# Side-chain changes in a minibinder against an Actinoplanes DUF2267 protein

The target is a DUF2267 domain-containing protein from Actinoplanes.

Target sequence: MDIADLLAGVQRGARLPGHRESLRVVSGVTGALADVLPSRASELLTPHLPAEVRSRLHGRVRTETPATCRGFLDRITTILYVDEPDNAFLARVVLGQLNTALRVLSPAAFAHLVAPDLRPLLRSGRPAVARTPARSPLLTAQVRVPTVTPAPRTQVA

Starting binder: MTQEELNEEMFEFIEDSRKRAEEVLDEVKDDEEFIALFVLLNFLDEWEDDIYAEIDEGEESSAEEIYNKAIEIAKKQTVGAEEAVKKAFKLIS

All structures and changes in binding described here come from computation, not measurement.

## Helix 2 and the surface of helix 1

Step 1 makes D16K and D50V, and computationally this binder compares very favorably with the start. Binder position 16, in helix 1, has no stable target contact either way. Position 50, in helix 2, rests against target V129 before and after, and as the pose shifts, binder D49 joins it there. Valine plausibly suits that nonpolar neighbour better than a carboxylate does, but neither change is tested alone. Both carry forward into the incumbent, the best design so far.

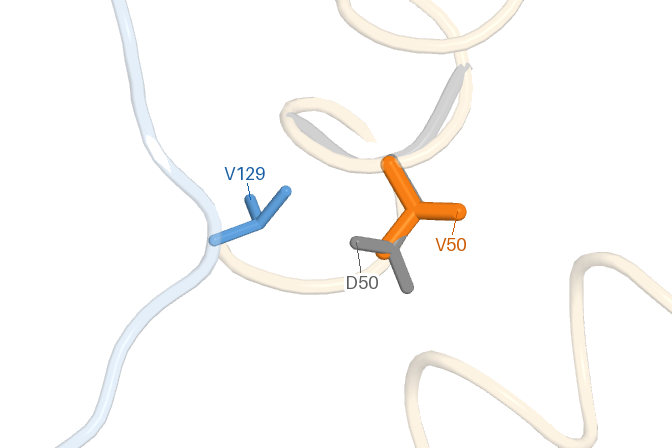
D50V beside target V129, with the old binder laid onto the new pose, the old side chain gray, the new one orange and target residues blue. Here and below, any dashes link polar atoms that lie close in one sampled model; the discussion ignores those that don't recur across predictions.

Step 2 pairs E8L with N42Q, and prediction places the pair far below the incumbent. Binder E8 has no regular partner, whereas N42 hydrogen-bonds to target R123 and the backbone of target A108 and A109. The variant cannot be placed reliably on the target. Glutamine's extra methylene may push the amide past those partners, though E8L could also contribute.

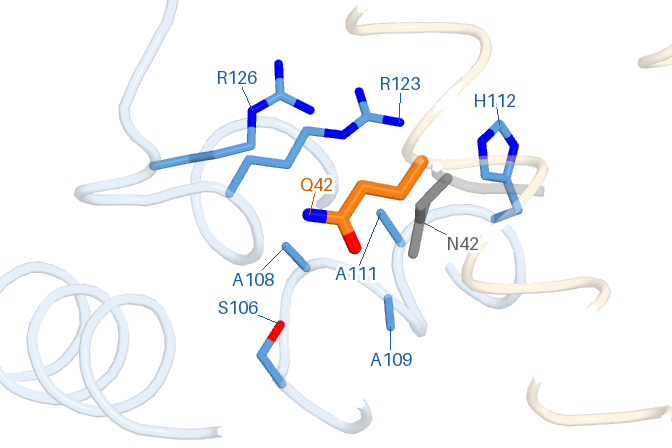
N42Q among target residues including A108, A109 and R123.

If you make F34Y and L41I, as in step 3, predicted binding goes down. Binder Y34 still lies against target R40 and L44. Binder I41 still touches target H112, but without the backbone hydrogen bond that L41 makes. In the shifted pose, binder N42 also loses its bonds to target A108 and R123. Either the added hydroxyl or isoleucine's branch near the backbone might unseat the helix.

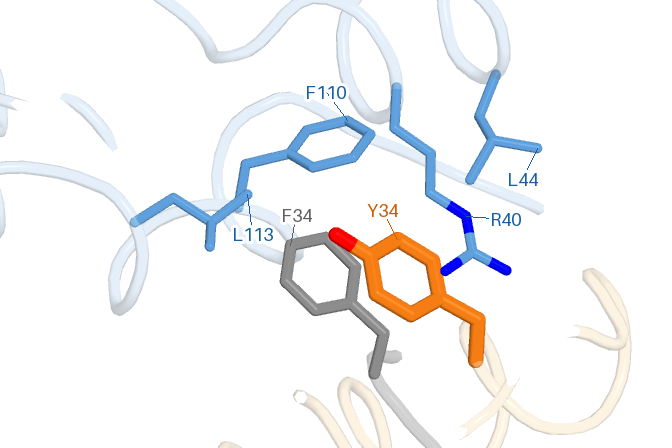
F34Y with target R40, L44, F110 and L113.

## The loop after helix 3, then helix 1

With V79P in step 4, the binder's modelled hold loosens sharply. V79, in a binder loop, leans on target R103 and shares a backbone-to-backbone hydrogen bond with it. No dependable pose emerges for the variant. Proline lacks an amide hydrogen and restricts the backbone, so it probably disrupts that pairing.

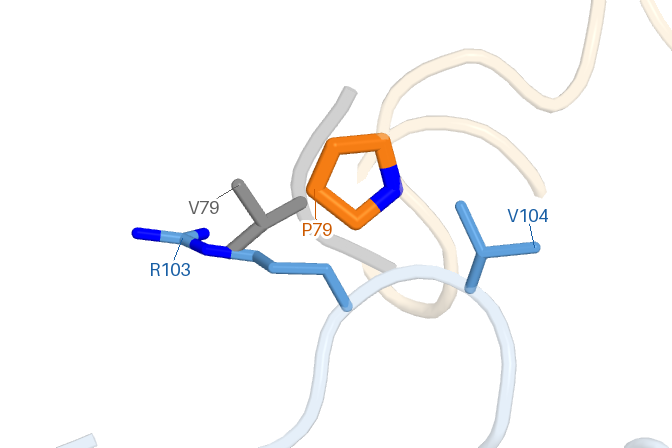
V79P next to target R103 and V104.

Step 5, E8F, is expected to weaken the complex. Where binder E8 has no lasting contact, phenylalanine reaches target V145, and the pose moves. That new hydrophobic contact does not explain the loss, and it shows that an extra contact need not make a better design.

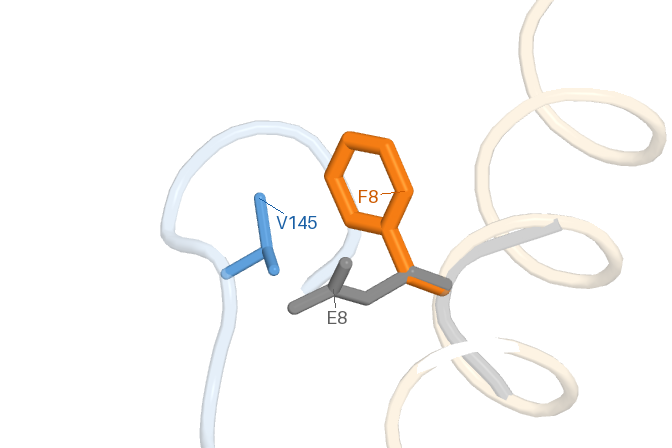
E8F and target V145, with the old binder superimposed on the new pose.

Step 6 is the binder carrying I14R, predicted to underperform the incumbent by a wide margin. Binder I14 makes no consistent target contact, yet the arginine variant has no trustworthy placement. The contacts offer no explanation. One possibility is that isoleucine helps hold the binder's helices together, a job poorly suited to a charged side chain.

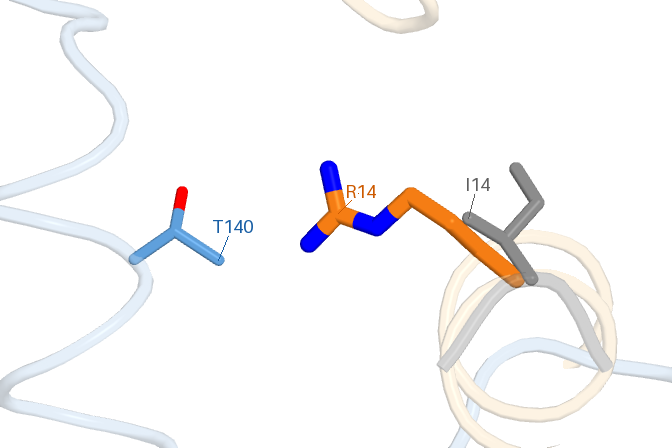
I14R near target T140, with the variant laid onto the earlier design's pose.

## Polar positions along helix 2

Step 7 combines Y52E and T78S, and the computed binding compares very unfavorably with the incumbent's. Binder Y52 lies against target R135 and hydrogen-bonds to target T140, while E52 only grazes target R131. Binder position 78 just brushes target R103 and V104 with either side chain. The pose shifts, and binder K75 loses its backbone hydrogen bond to target R103. This step alone cannot divide the cost between the two changes.

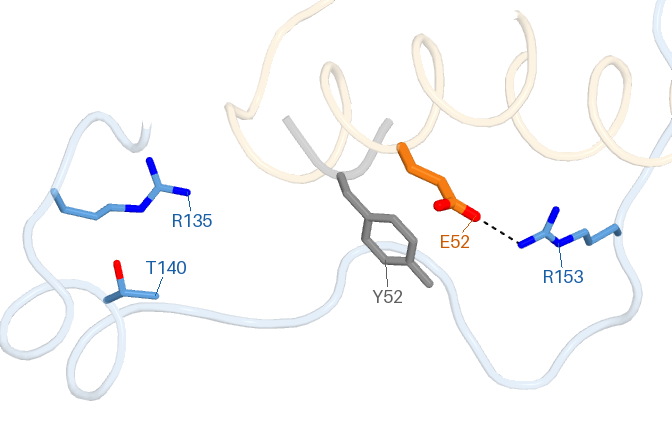
Y52E with target R135, T140 and R153.

Modelling of D49E, step 8, puts it below the incumbent. The charge is the same and both side chains sit against target V129, but the binder moves and its K75 again loses the backbone bond to target R103. The longer side chain may nudge the binder enough to disturb that separate contact.

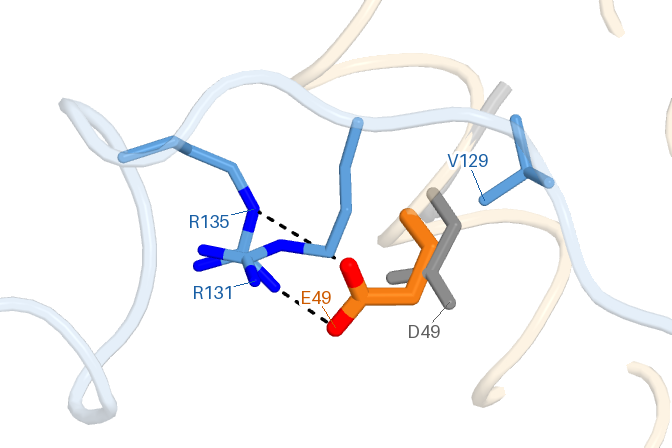
D49E with target V129, R131 and R135.

Make E15Y and D45L together, as in step 9, and predicted binding drops steeply. Binder E15 has no settled contact, but D45 hydrogen-bonds to target H112 and forms a salt bridge with target R123. Leucine can do neither, and the variant finds no convincing pose. Losing the carboxylate is the likelier cause, although E15Y is not ruled out.

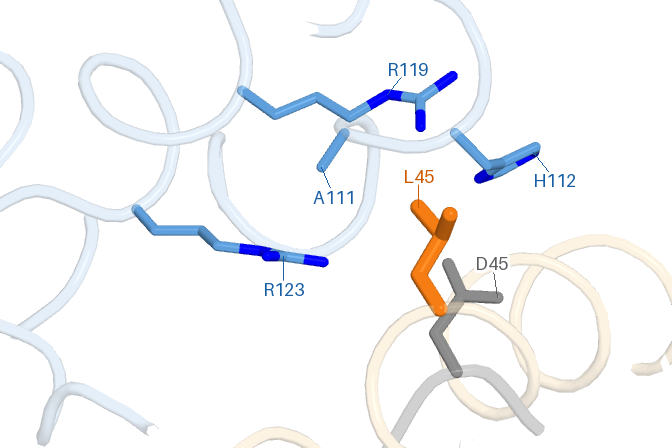
D45L with target A111, H112, R119 and R123.

With D31F in step 10, the predicted grip is much looser. Binder D31, early in helix 2, pairs with the positive charge of target R40 and rests on target L44. Phenylalanine might seem a good neighbour for leucine, but it cannot form the salt bridge, which may be why the binder's placement becomes uncertain.

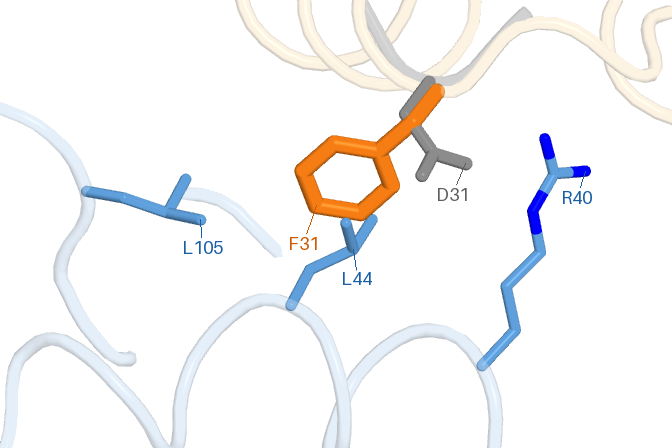
D31F with target R40, L44 and L105, the variant overlaid on the earlier design's pose.

## Helices 1 and 3, and the ends of helix 2

Step 11, F13Y with I73K, is expected to weaken the complex greatly. Binder F13 only skims target A151, P152 and V156, while binder I73, in helix 3, nestles against target A128 and V129. The variant yields no reliable complex. A charge facing that small nonpolar patch is a reasonable suspect, but the two changes are not separated.

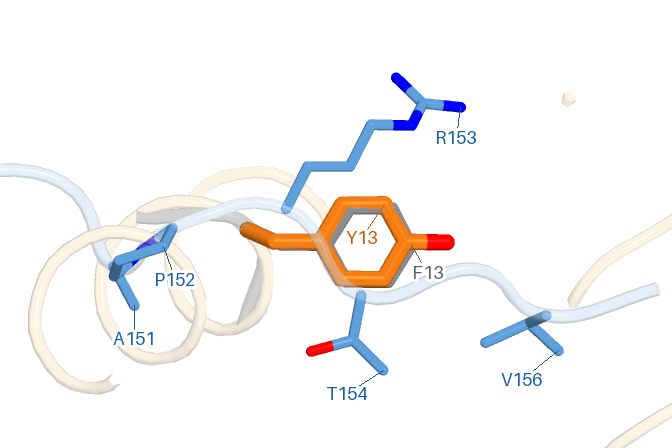
F13Y near target A151, P152 and V156, the variant placed on the earlier design's pose.

Step 12 gives a binder with D31M and I55V, which falls far short of the incumbent in predicted binding. Methionine cannot keep the salt bridge from binder D31 to target R40, and binder I55 has no persistent target contact to lose. No pose is well supported. The result resembles D31F, though I55V may add to it.

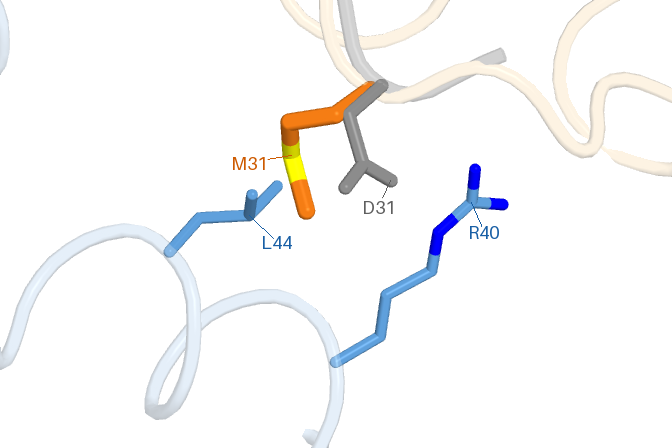
D31M with target R40 and L44, the variant superimposed on the earlier design's pose.

Step 13 makes Y52E alone, and computationally it compares favorably with the incumbent. Binder position 52 gives up its contacts with target R135 and T140 and, in a shifted pose, lightly touches target R131 and R144. Such faint contacts explain little, though an acid may suit this arginine-rich stretch. Step 7 differs only by T78S, so that change is costly, at least alongside E52. Y52E joins D16K and D50V in the new incumbent.

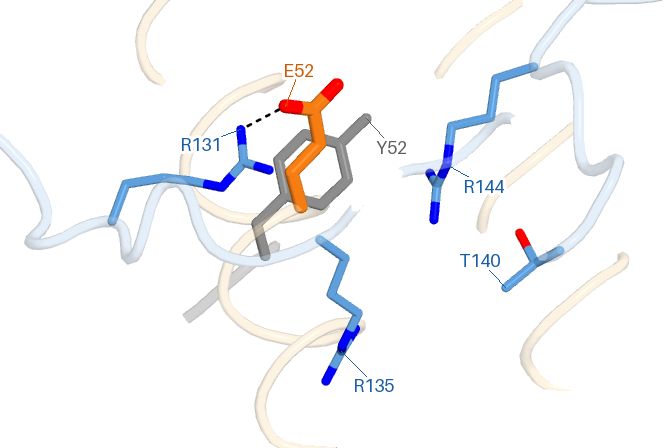
Y52E with target R131, R135, T140 and R144.

## The loop at target R103 and the face of helix 2

Step 14 couples E46T with V79P, and the calculation ranks the pair far below the incumbent. Binder E46 trades a salt bridge with target R126 for threonine's glancing contact with target V129. Binder P79 still touches target R103 but lacks the backbone hydrogen bond. As the pose moves, binder T78 gains contact with target V104, while binder F38, I73 and K75 lose contacts with target H112, A128 and R103, respectively. V79P already fares badly alone, so the effect of E46T remains unclear.

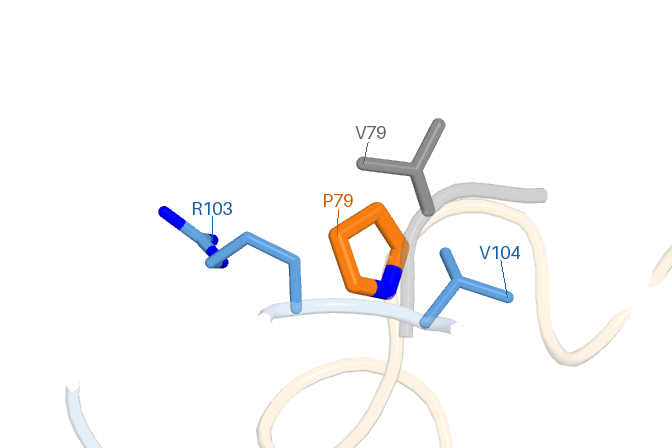
V79P alongside target R103 and V104.

If you make F38L, as in step 15, predicted binding goes up. Binder F38 sits against target F110, H112 and L113, and leucine keeps the two hydrophobic partners while leaving the histidine. The pose adjusts, and binder F34 now reaches target L113 too. The smaller side chain may let helix 2 settle more snugly on this patch. F38L is kept in the incumbent.

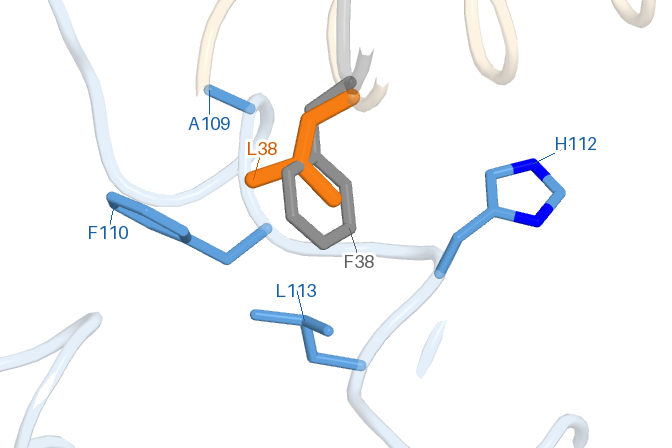
F38L with target A109, F110, H112 and L113.

With D31L in step 16, the computed hold loosens. Binder L31 lies against target R40 and L44 in a shifted pose, but the salt bridge is gone. Every variant with a nonpolar residue at this position ranks lower, suggesting that packing does not replace the charge pair.

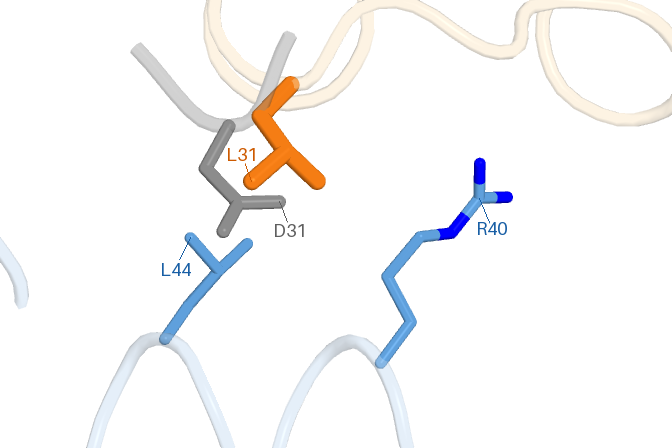
D31L beside target R40 and L44.

## The whole interface

The best design in the series comes from step 15. It carries D16K, F38L, D50V and Y52E, and is predicted to bind far better than the start.

Final binder: MTQEELNEEMFEFIEKSRKRAEEVLDEVKDDEEFIALLVLLNFLDEWEDVIEAEIDEGEESSAEEIYNKAIEIAKKQTVGAEEAVKKAFKLIS

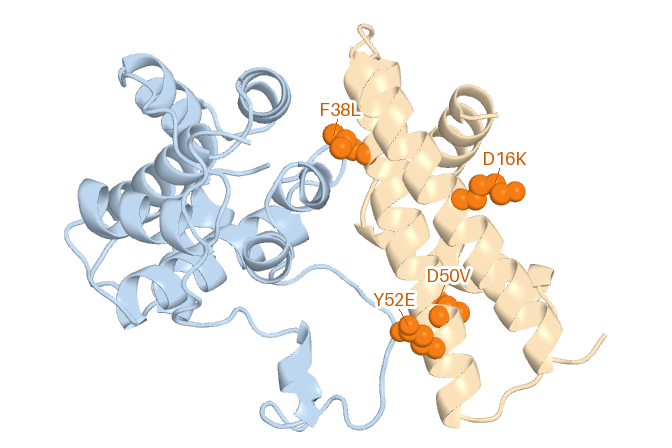
The final complex, with the target pale blue, the binder pale orange and side chains that differ from the start as orange spheres.

The predictions favor a binder whose helix 2 offers acids to the target's arginines. In the final model, binder D31 pairs with target R40, D45 with target R123, E46 with target R126, and both E52 and D56 with target R131. Binder N42 adds a short amide that reaches the target backbone at A108 and A109.

Between these polar contacts, the predictions favor hydrophobic side chains of fitting size. Binder F34, I35 and L38 cover target L44, L105, F110 and L113, with leucine preferred to phenylalanine at 38. Binder L41 meets target H112, and binder V50 and I73 meet target V129. Binder K75, K76 and V79 hold target R103 through backbone hydrogen bonds, in a region where the models prefer to keep threonine at 78 and valine at 79.

The predictions argue against a nonpolar residue at binder position 31, proline at 79, a longer acid at 49, arginine at 14 and phenylalanine at 8. Lengthening N42, removing the charge from D45 and adding one at 73 also look risky, though each is seen only together with another change.